Client: Which surface does this minibinder cover? The target is a predicted nucleic-acid-binding protein with a PIN domain, from Caenispirillum bisanense.

Target: MLSADTNVLLRYVLKDDEAQFDVVKPLLEGDEPFFISNIVFCELVWTLRRAYKIPKRDVAAVVRTLVGMDSTRCDDDAVGVALAFMDAGGDFADAMVAVEAGRAGAACLYTFDRGFARRADPAVCRVELLEA

Starting binder: MDEEARRFYRRLSRAPRDYRILVTYVLGQAIGEPDEEVAEEARRLFERNPEIERIAEGAINFLRSALREKDFRAAERFLKKQFRKVERVLERQ

The two are predicted to dock like this:
């Protein structure tokens, strides 16, 4: 099973360097399974949104394409939760944090972010706002 | 009727029966319109194959996002990918 960091996936997604894309393409489109971690997805989403100013809707489509490729392997449930949270106006990575906390059996995830606390799905994890 | 939606459902009608039950169950859960009879058939499949239940649960969340955005190409590709996982589980029995 193969894997790679976020920069490798960026070359594949953006196709902004022809030589690097040509090297990466057979890794992702080949016969060997290719693992994409939740951390790499979080960094990829953040980079596309913040550094490349790609609209949320288009970034979500990129994530769906990567998950749907025959070769890729990932945490389908966590990515799906994070996509739904992003569609609702939330942050992709916040959803991943909530998924991990819920899986660990946390009774509650505390945050200073009012939007996160308001939007979070209690079925994933209870998220409560801390006020100072 | 959306042409992409018609094309998607037409492809589903050609799938093997156990796969059609699973896909119909997962789609119903994803759009919030569950069919009780389909859910009962899916439960019987899950009782025989707990791995398939896990595959179905993971699929519901992804499909919810794809269908909300009318990304039928992503939904179809993902369902085909999950179908291959289901086939491998059934072949091991």
């Amino acid at each position: 099973m193969l894997s790679a960091d976020t920069n490798v996936l960026l070359r594949y997604v953006l196709k902004d360097d022809e030589a690097q894309f040509d090297v990466v393409k057979p890794l992702l489109e080949g016969d060997e399974p290719f693992f994409i971690s939740n951390i790499v997805f979080c960094e990829l989403v953040w980079t596309l949104r913040r550094a490349y100013k790609i609209p949320k809707r288009d970034v979500a489509a990129v994530v769906r394409t990567l998950v749907g490729m025959d070769s890729t392997r990932c945490d389908d449930d966590a990515v799906g939760v994070a996509l739904a949270f992003m569609d609702a106006g939330g942050d992709f990575a916040d959803a991943m944090v909530a998924v991990e906390a819920g899986r660990a059996g946390a009774a509650c995830l505390y945050t200073f972010d009012r939007g996160f606390a308001r939007r979070a799905d209690p079925a994933v994890c209870r998220v409560e706002l801390l006020e100072a | 009727m959306d042409e992409e939606a018609r094309r998607f459902y037409r492809r589903l009608s050609r799938a093997p029966r156990d796969y059609r039950i699973l896909v119909t169950y997962v789609l119903g859960q994803a759009i919030g319109e569950p069919d009780e009879e389909v859910a009962e058939e899916a439960r019987r499949l899950f009782e025989r194959n707990p791995e398939i239940e896990r595959i179905a649960e993971g699929a519901i969340n992804f499909l919810r996002s794809a269908l909300r955005e009318k990304d039928f190409r992503a939904a179809e590709r993902f369902l085909k990918k999950q179908f291959r996982k289901v086939e491998r589980v059934l072949e091991r029995q």

Consultant: It covers two helices and the loop between them, roughly target Arg64 to Asp87, mainly using its own fourth and fifth helices. All structures and effects on binding here are computed estimates, not measurements.

Client: With F62Q, S65T and E69L together, would you expect a stronger or weaker binder than the starting baseline?

Consultant: Much weaker, by prediction. In the baseline, binder Phe62 rests against target Arg64, Val67 and Leu83, binder Ser65 hydrogen-bonds to Arg64 and Asp87, and binder Glu69 pairs with target Arg57. This candidate has no reliable docking position, and the blame cannot be assigned to one mutation.

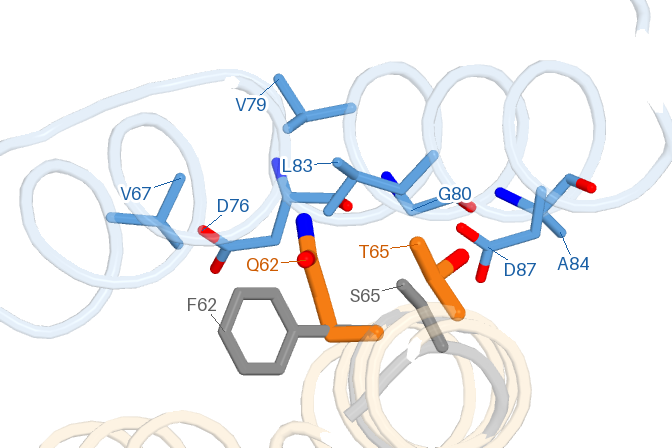
S65T and F62Q overlaid on the earlier pose near target Val67, Leu83 and Asp87, with old side chains gray, new ones orange and target residues blue. Only one of the repeated predictions is pictured each time, with dashes for its possible hydrogen bonds; some don't hold up in repeat predictions, and the text doesn't count them.

Client: Choose a label for D71Y: beneficial, detrimental or neutral.

Consultant: Strongly detrimental, in the prediction. Asp71, in the binder's loop between those helices, forms a salt bridge with target Arg64. Tyrosine replaces that charge with a bulky ring, which may be why the complex becomes uncertain.

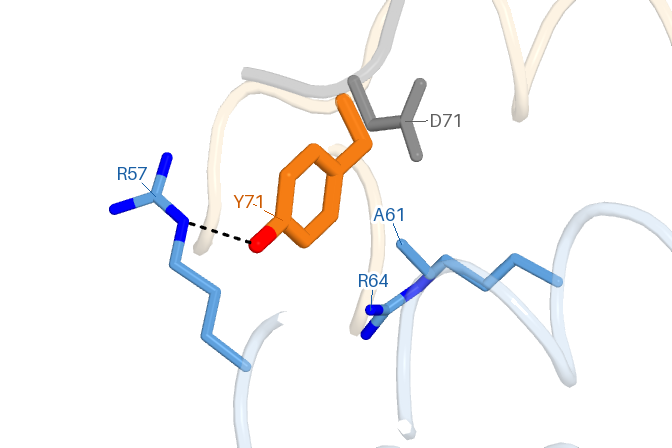
D71Y beside target Arg57, Ala61 and Arg64.

Client: Does R84K make the binder less sticky?

Consultant: No, it is predicted to be about equally sticky. Arg84, on the binder's fifth helix, forms a salt bridge with target Asp70. Lysine only grazes Asp70, but keeping a positive charge nearby may suffice. The baseline retains arginine.

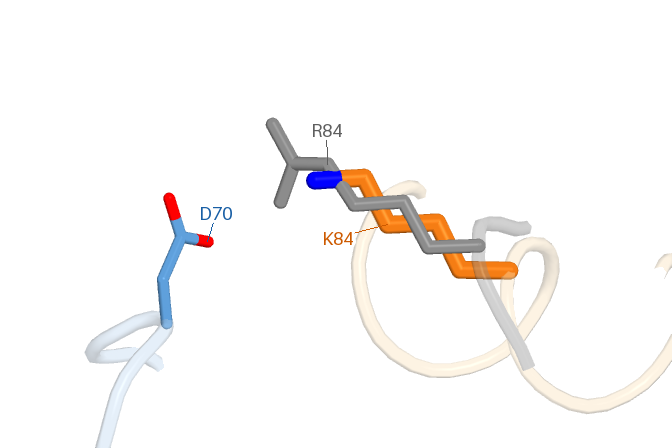
R84K with target Asp70.

Client: Say whether K81M raises binding.

Consultant: It doesn't; predicted binding drops sharply. Binder Lys81, on the fifth helix, hydrogen-bonds to the backbone of target Val67, Met69 and Thr72, where a helix gives way to the loop. Methionine has similar reach but cannot donate those bonds, a likely reason no dependable pose emerges.

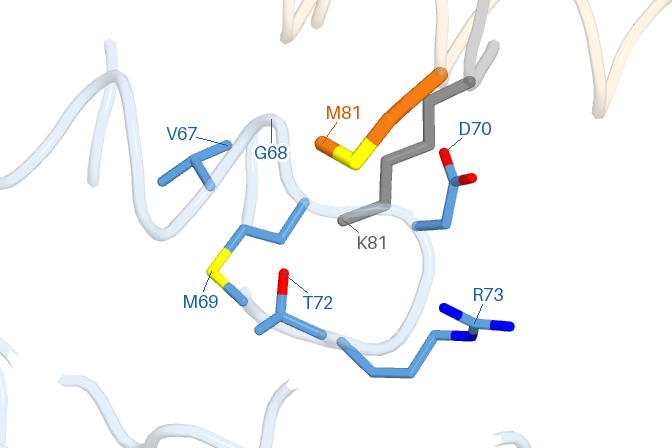
K81M overlaid on the earlier pose, with target Val67 through Arg73.

Client: Claim: the N61W candidate and the baseline bind about equally. True or false?

Consultant: False; the candidate is predicted to bind worse. Asn61, on the binder's fourth helix, lies against target Gly80 and Val81 and hydrogen-bonds to Asp77. Tryptophan keeps the packing and reaches Ala84, Asp121 and Val124, but loses the bond. The extra surface apparently fails to repay replacing a small polar group.

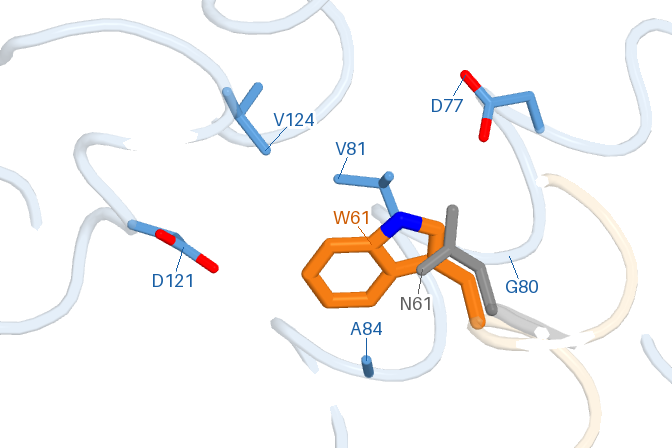
N61W with target Asp77, Gly80, Val81, Ala84, Asp121 and Val124.

Client: Does I21A tend to improve or spoil binding?

Consultant: It improves predicted binding and becomes the baseline. Neither isoleucine nor alanine at this position in the binder's second helix keeps contact with the target. Elsewhere, binder Arg77 gains a hydrogen bond to the backbone of target Gly68, while binder Ser65 eases off target Leu83. The effect seems indirect, perhaps a change in how the helices settle.

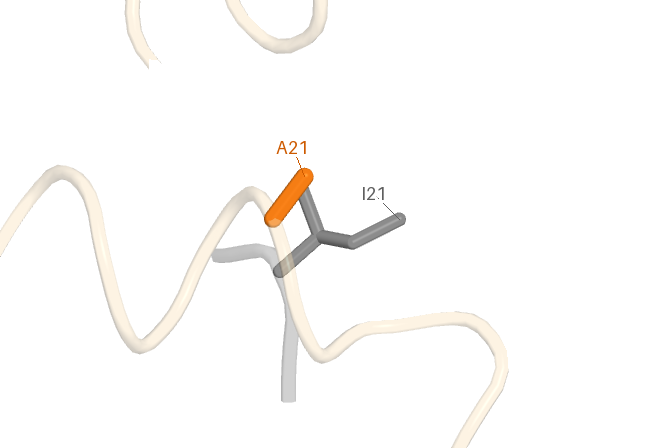
I21A, with no target residue close enough to draw.

Client: Now add E57N, S65L and E69S. Stronger or weaker?

Consultant: Far weaker, as modelled. All three lie on the binder's fourth helix. In the baseline, Glu57 brushes target Asp77, Ser65 brushes target Arg64, Leu83 and Ala84, and Glu69 leans on Arg64. The candidate finds no convincing placement. Leucine might crowd the serine's space, but its effect is not isolated.

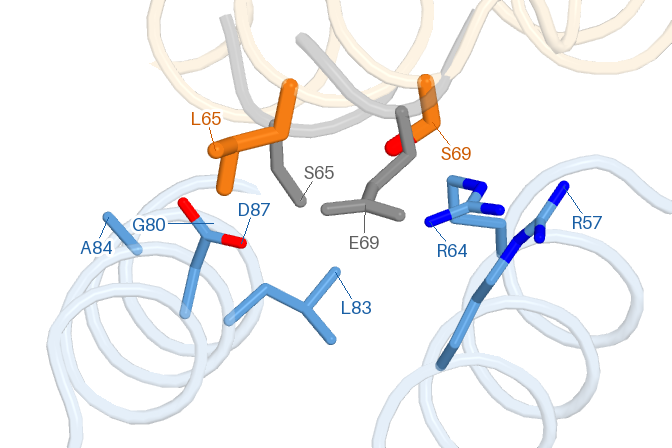
S65L and E69S near target Arg57, Arg64, Leu83 and Asp87.

Client: Is F78Y beneficial, detrimental or neutral?

Consultant: Detrimental, according to the prediction. Phe78, on the binder's fifth helix, sits against target Val67 and Asp76. Tyrosine preserves both contacts and adds a hydrogen bond to Asp76, so the contacts don't explain the loss. Possibly, shielding the hydroxyl from water costs more than the bond returns.

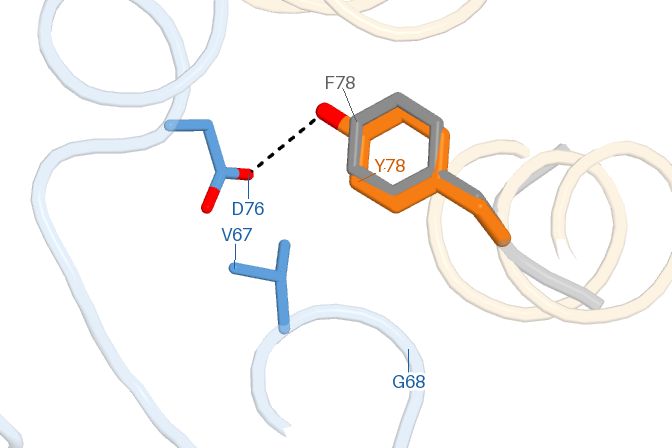
F78Y with target Val67, Gly68 and Asp76.

Client: With E69N, does the binder become less sticky?

Consultant: No, it is predicted to become stickier, and this is the new baseline. Binder Glu69 touches target Arg64 but holds a negative charge near target Asp87. Asparagine hydrogen-bonds to Asp87 instead, plausibly turning repulsion into attraction. Binder Ser65 also returns to target Leu83, while binder Arg77 loses its contacts with target Gly68 and Met69.

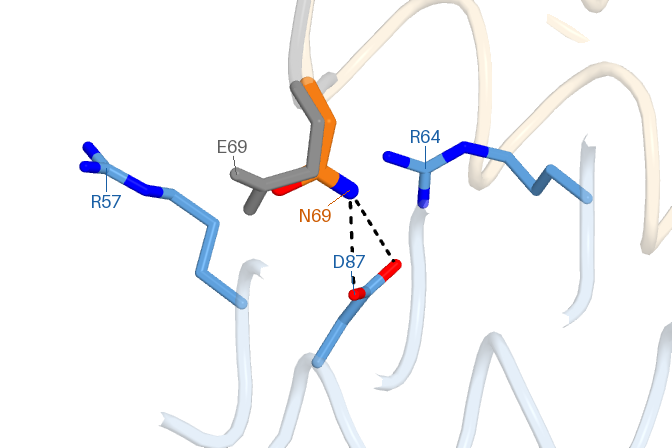
E69N with target Arg57, Arg64 and Asp87.

Client: At the same position, does N69R raise binding?

Consultant: It doesn't; it lowers predicted binding. Arginine trades the hydrogen bond to target Asp87 for a salt bridge and also presses against target Arg64. That sets two positive groups side by side, which may outweigh the bridge. Between opposite charges, a short neutral amide seems to fit better.

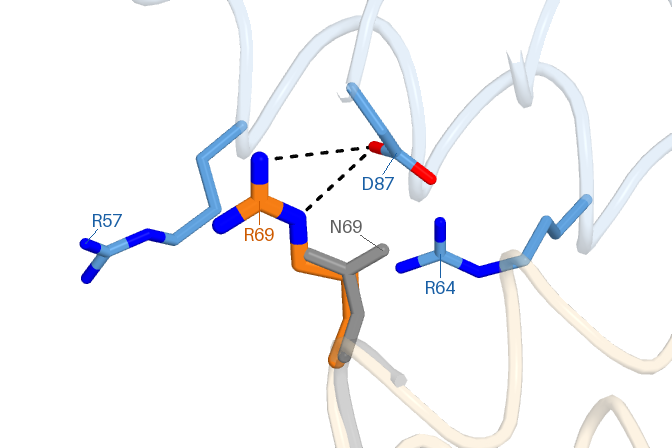
N69R with target Arg57, Arg64 and Asp87.

Client: True or false: the F62W candidate binds about as well as the baseline.

Consultant: False; it is expected to bind far worse. Tryptophan touches target Arg64, Val67 and Leu83 just as phenylalanine does. However, binder Asp71 and Ala74 no longer nestle against Arg64, although binder Ser65 gains a hydrogen bond to it. The larger ring may disturb the fit around that arginine.

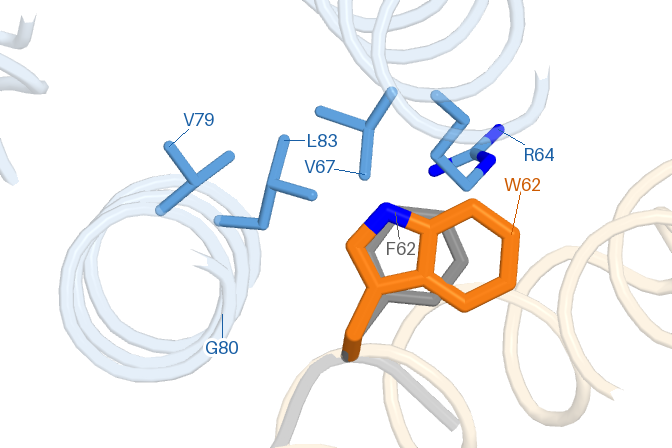
F62W with target Arg64, Val67, Gly80 and Leu83.

Client: Do F78A, K81A and Q82H together improve or spoil binding?

Consultant: They spoil it badly in the prediction, leaving the binder's position unsettled. On its fifth helix, the mutations remove the ring against target Val67 and Asp76, strip away the lysine that bonds to the target's backbone, and replace a glutamine that only skims Asp76. The first two look costlier, though their shares are unknown.

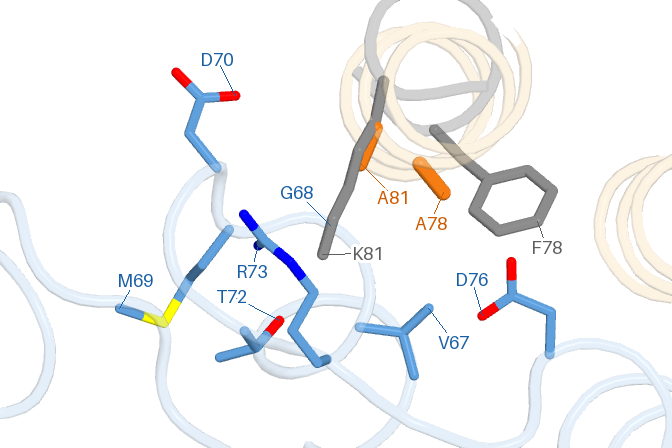
K81A and F78A near target Val67, Met69, Thr72 and Asp76.

Client: Would N61R, A74L and F78V give a stronger or weaker binder?

Consultant: A much weaker one is predicted, without a trustworthy pose. Binder Asn61 lies against target Gly80 and Val81, and binder Ala74 against target Arg64; both grow considerably. Meanwhile, binder Phe78 loses the ring that covers target Val67. Crowding, lost packing or both could be responsible.

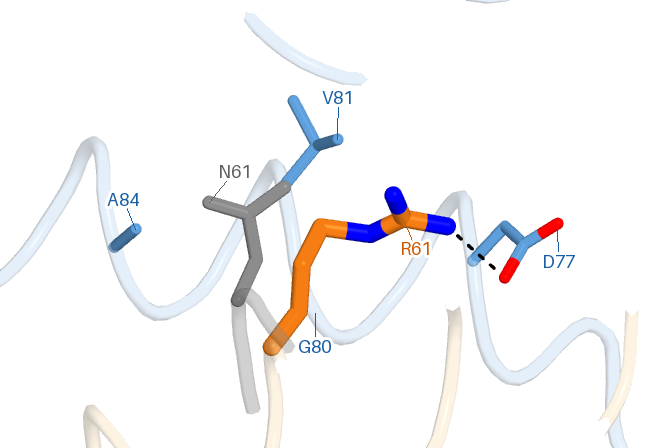
N61R with target Asp77, Gly80, Val81 and Ala84.

Client: Choose one label for Q29Y, A59S and F83L together.

Consultant: Beneficial, by prediction, and all three enter the baseline. They sit on the binder's second, fourth and fifth helices, respectively, and none has lasting contact with the target before or after. The contacts don't explain the gain, and no single mutation can take the credit.

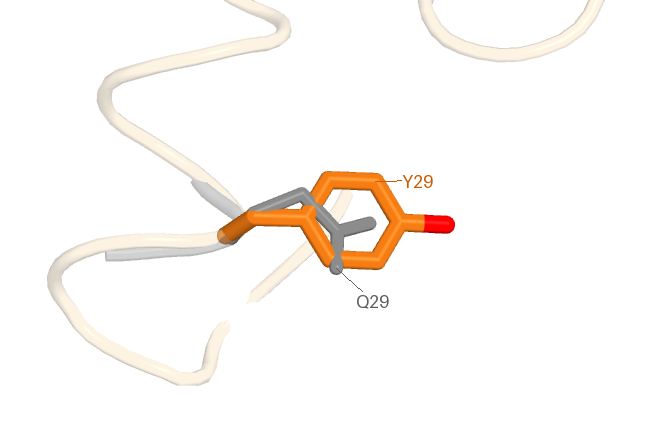
Q29Y, with no target residue near enough to show.

Client: Does R84L leave the binder less sticky?

Consultant: Yes, less sticky, as modelled. Leucine gives up the salt bridge to target Asp70 and makes no consistent contact of its own, though binder Asn69 now touches target Arg64. Since lysine is tolerated with hardly any contact, the positive charge may matter more than the exact pairing.

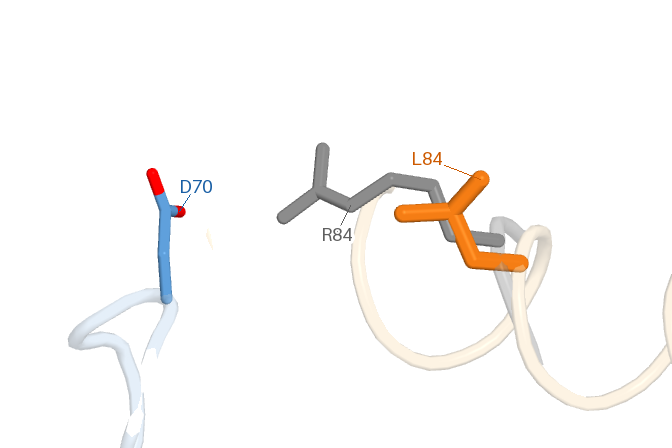
R84L with target Asp70.

Client: Say whether combining F62Y, K81R and R84H raises binding.

Consultant: It doesn't; predicted binding falls. Binder Tyr62 keeps the phenylalanine's contacts and adds a hydrogen bond to the backbone of target Arg64. Binder Arg81 retains the lysine's backbone bonds but loses its packing on target Met69 and a further bond to Thr72. Binder His84 lets go of target Asp70. The loss belongs to the combination.

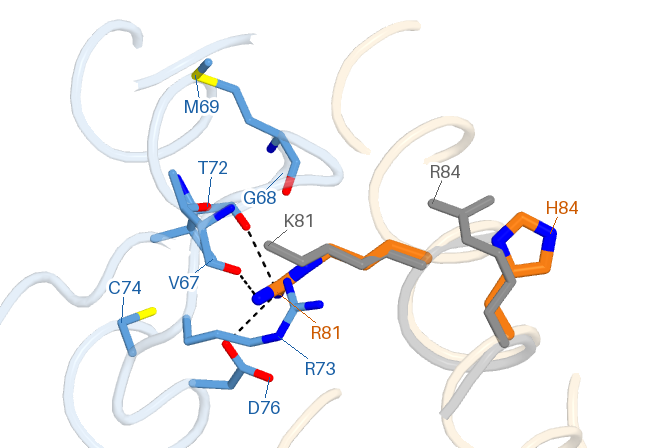
K81R and R84H near target Val67, Met69, Thr72 and Arg73.

Client: Claim: the K81Q candidate matches the baseline. True or false?

Consultant: False; it is predicted to bind worse. Glutamine still hydrogen-bonds to the backbone of target Val67 and Met69, and adds Gly68, but loses Thr72. Removing the positive charge near target Arg73 evidently doesn't compensate. Glutamine's ability to donate bonds may explain why the setback is milder than with methionine.

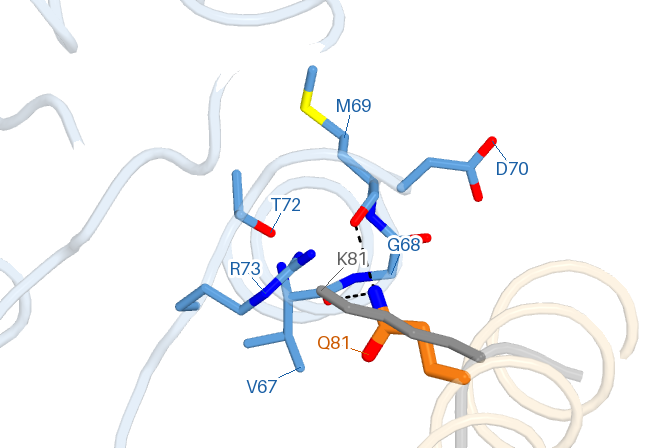
K81Q with target Val67, Gly68, Met69 and Thr72.

Client: Does N69I tend to improve or spoil binding?

Consultant: It tends to spoil predicted binding. Isoleucine leans on target Arg64 but cannot hydrogen-bond to Asp87, and binder Ser65 loses its bond to Asp87 too. New contacts along the fourth helix, including binder Asn61 bonding to target Asp77, apparently don't make up for leaving that carboxylate without these partners.

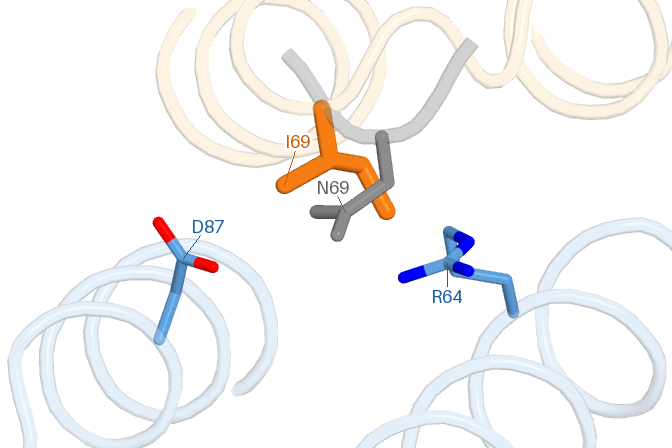
N69I with target Arg64 and Asp87.

Client: With D71E, is the binder stronger or weaker?

Consultant: Weaker, in the prediction. Glutamate still touches target Arg64 but no longer forms the salt bridge, even though binder Ser65 and Asn69 gain contacts with that arginine. The charge is unchanged, so the extra carbon probably puts the carboxylate out of position.

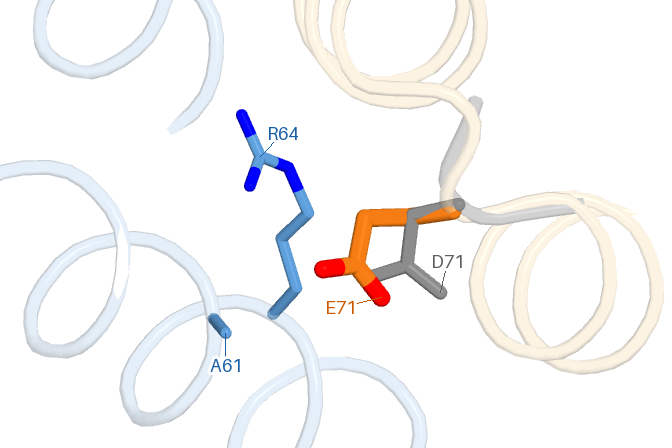
D71E with target Ala61 and Arg64.

Client: Which design comes out best overall?

Consultant: The one carrying I21A, Q29Y, A59S, E69N and F83L. It is predicted to bind far better than the start, with a confidently modelled interface, although only E69N changes a residue that steadily touches the target.

Final binder: MDEEARRFYRRLSRAPRDYRALVTYVLGYAIGEPDEEVAEEARRLFERNPEIERIAEGSINFLRSALRNKDFRAAERFLKKQLRKVERVLERQ

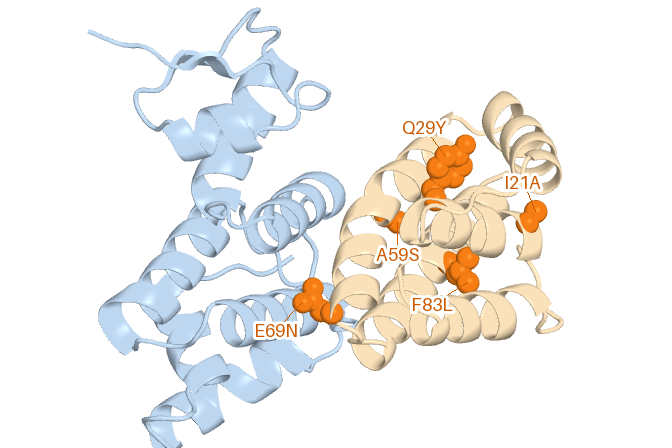
The final complex, with the target pale blue, the binder pale orange and side chains that differ from the start as orange spheres.

Client: So what does this target want from a binder?

Consultant: The predictions favor phenylalanines at binder positions 62 and 78, against target Val67 and its neighbors, surrounded by well-placed polar groups. Binder Lys81 bonds to the target's backbone at Val67, Met69 and Thr72. Binder Asp71 pairs with target Arg64, while binder Ser65 and Asn69 hydrogen-bond to target Asp87. Binder position 84 suits arginine or lysine near target Asp70, and asparagine fares better than tryptophan at 61. Binder Gln82 and Lys85 also engage target Asp76, though neither is tested alone.

The predictions argue against tryptophan at binder position 62, tyrosine at 78, a longer residue at 71, an uncharged one at 81, and a charged or greasy one at 69. Extra contacts often accompany weaker predicted binding here, so the favored approach is to preserve this close fit while also exploring positions away from the interface.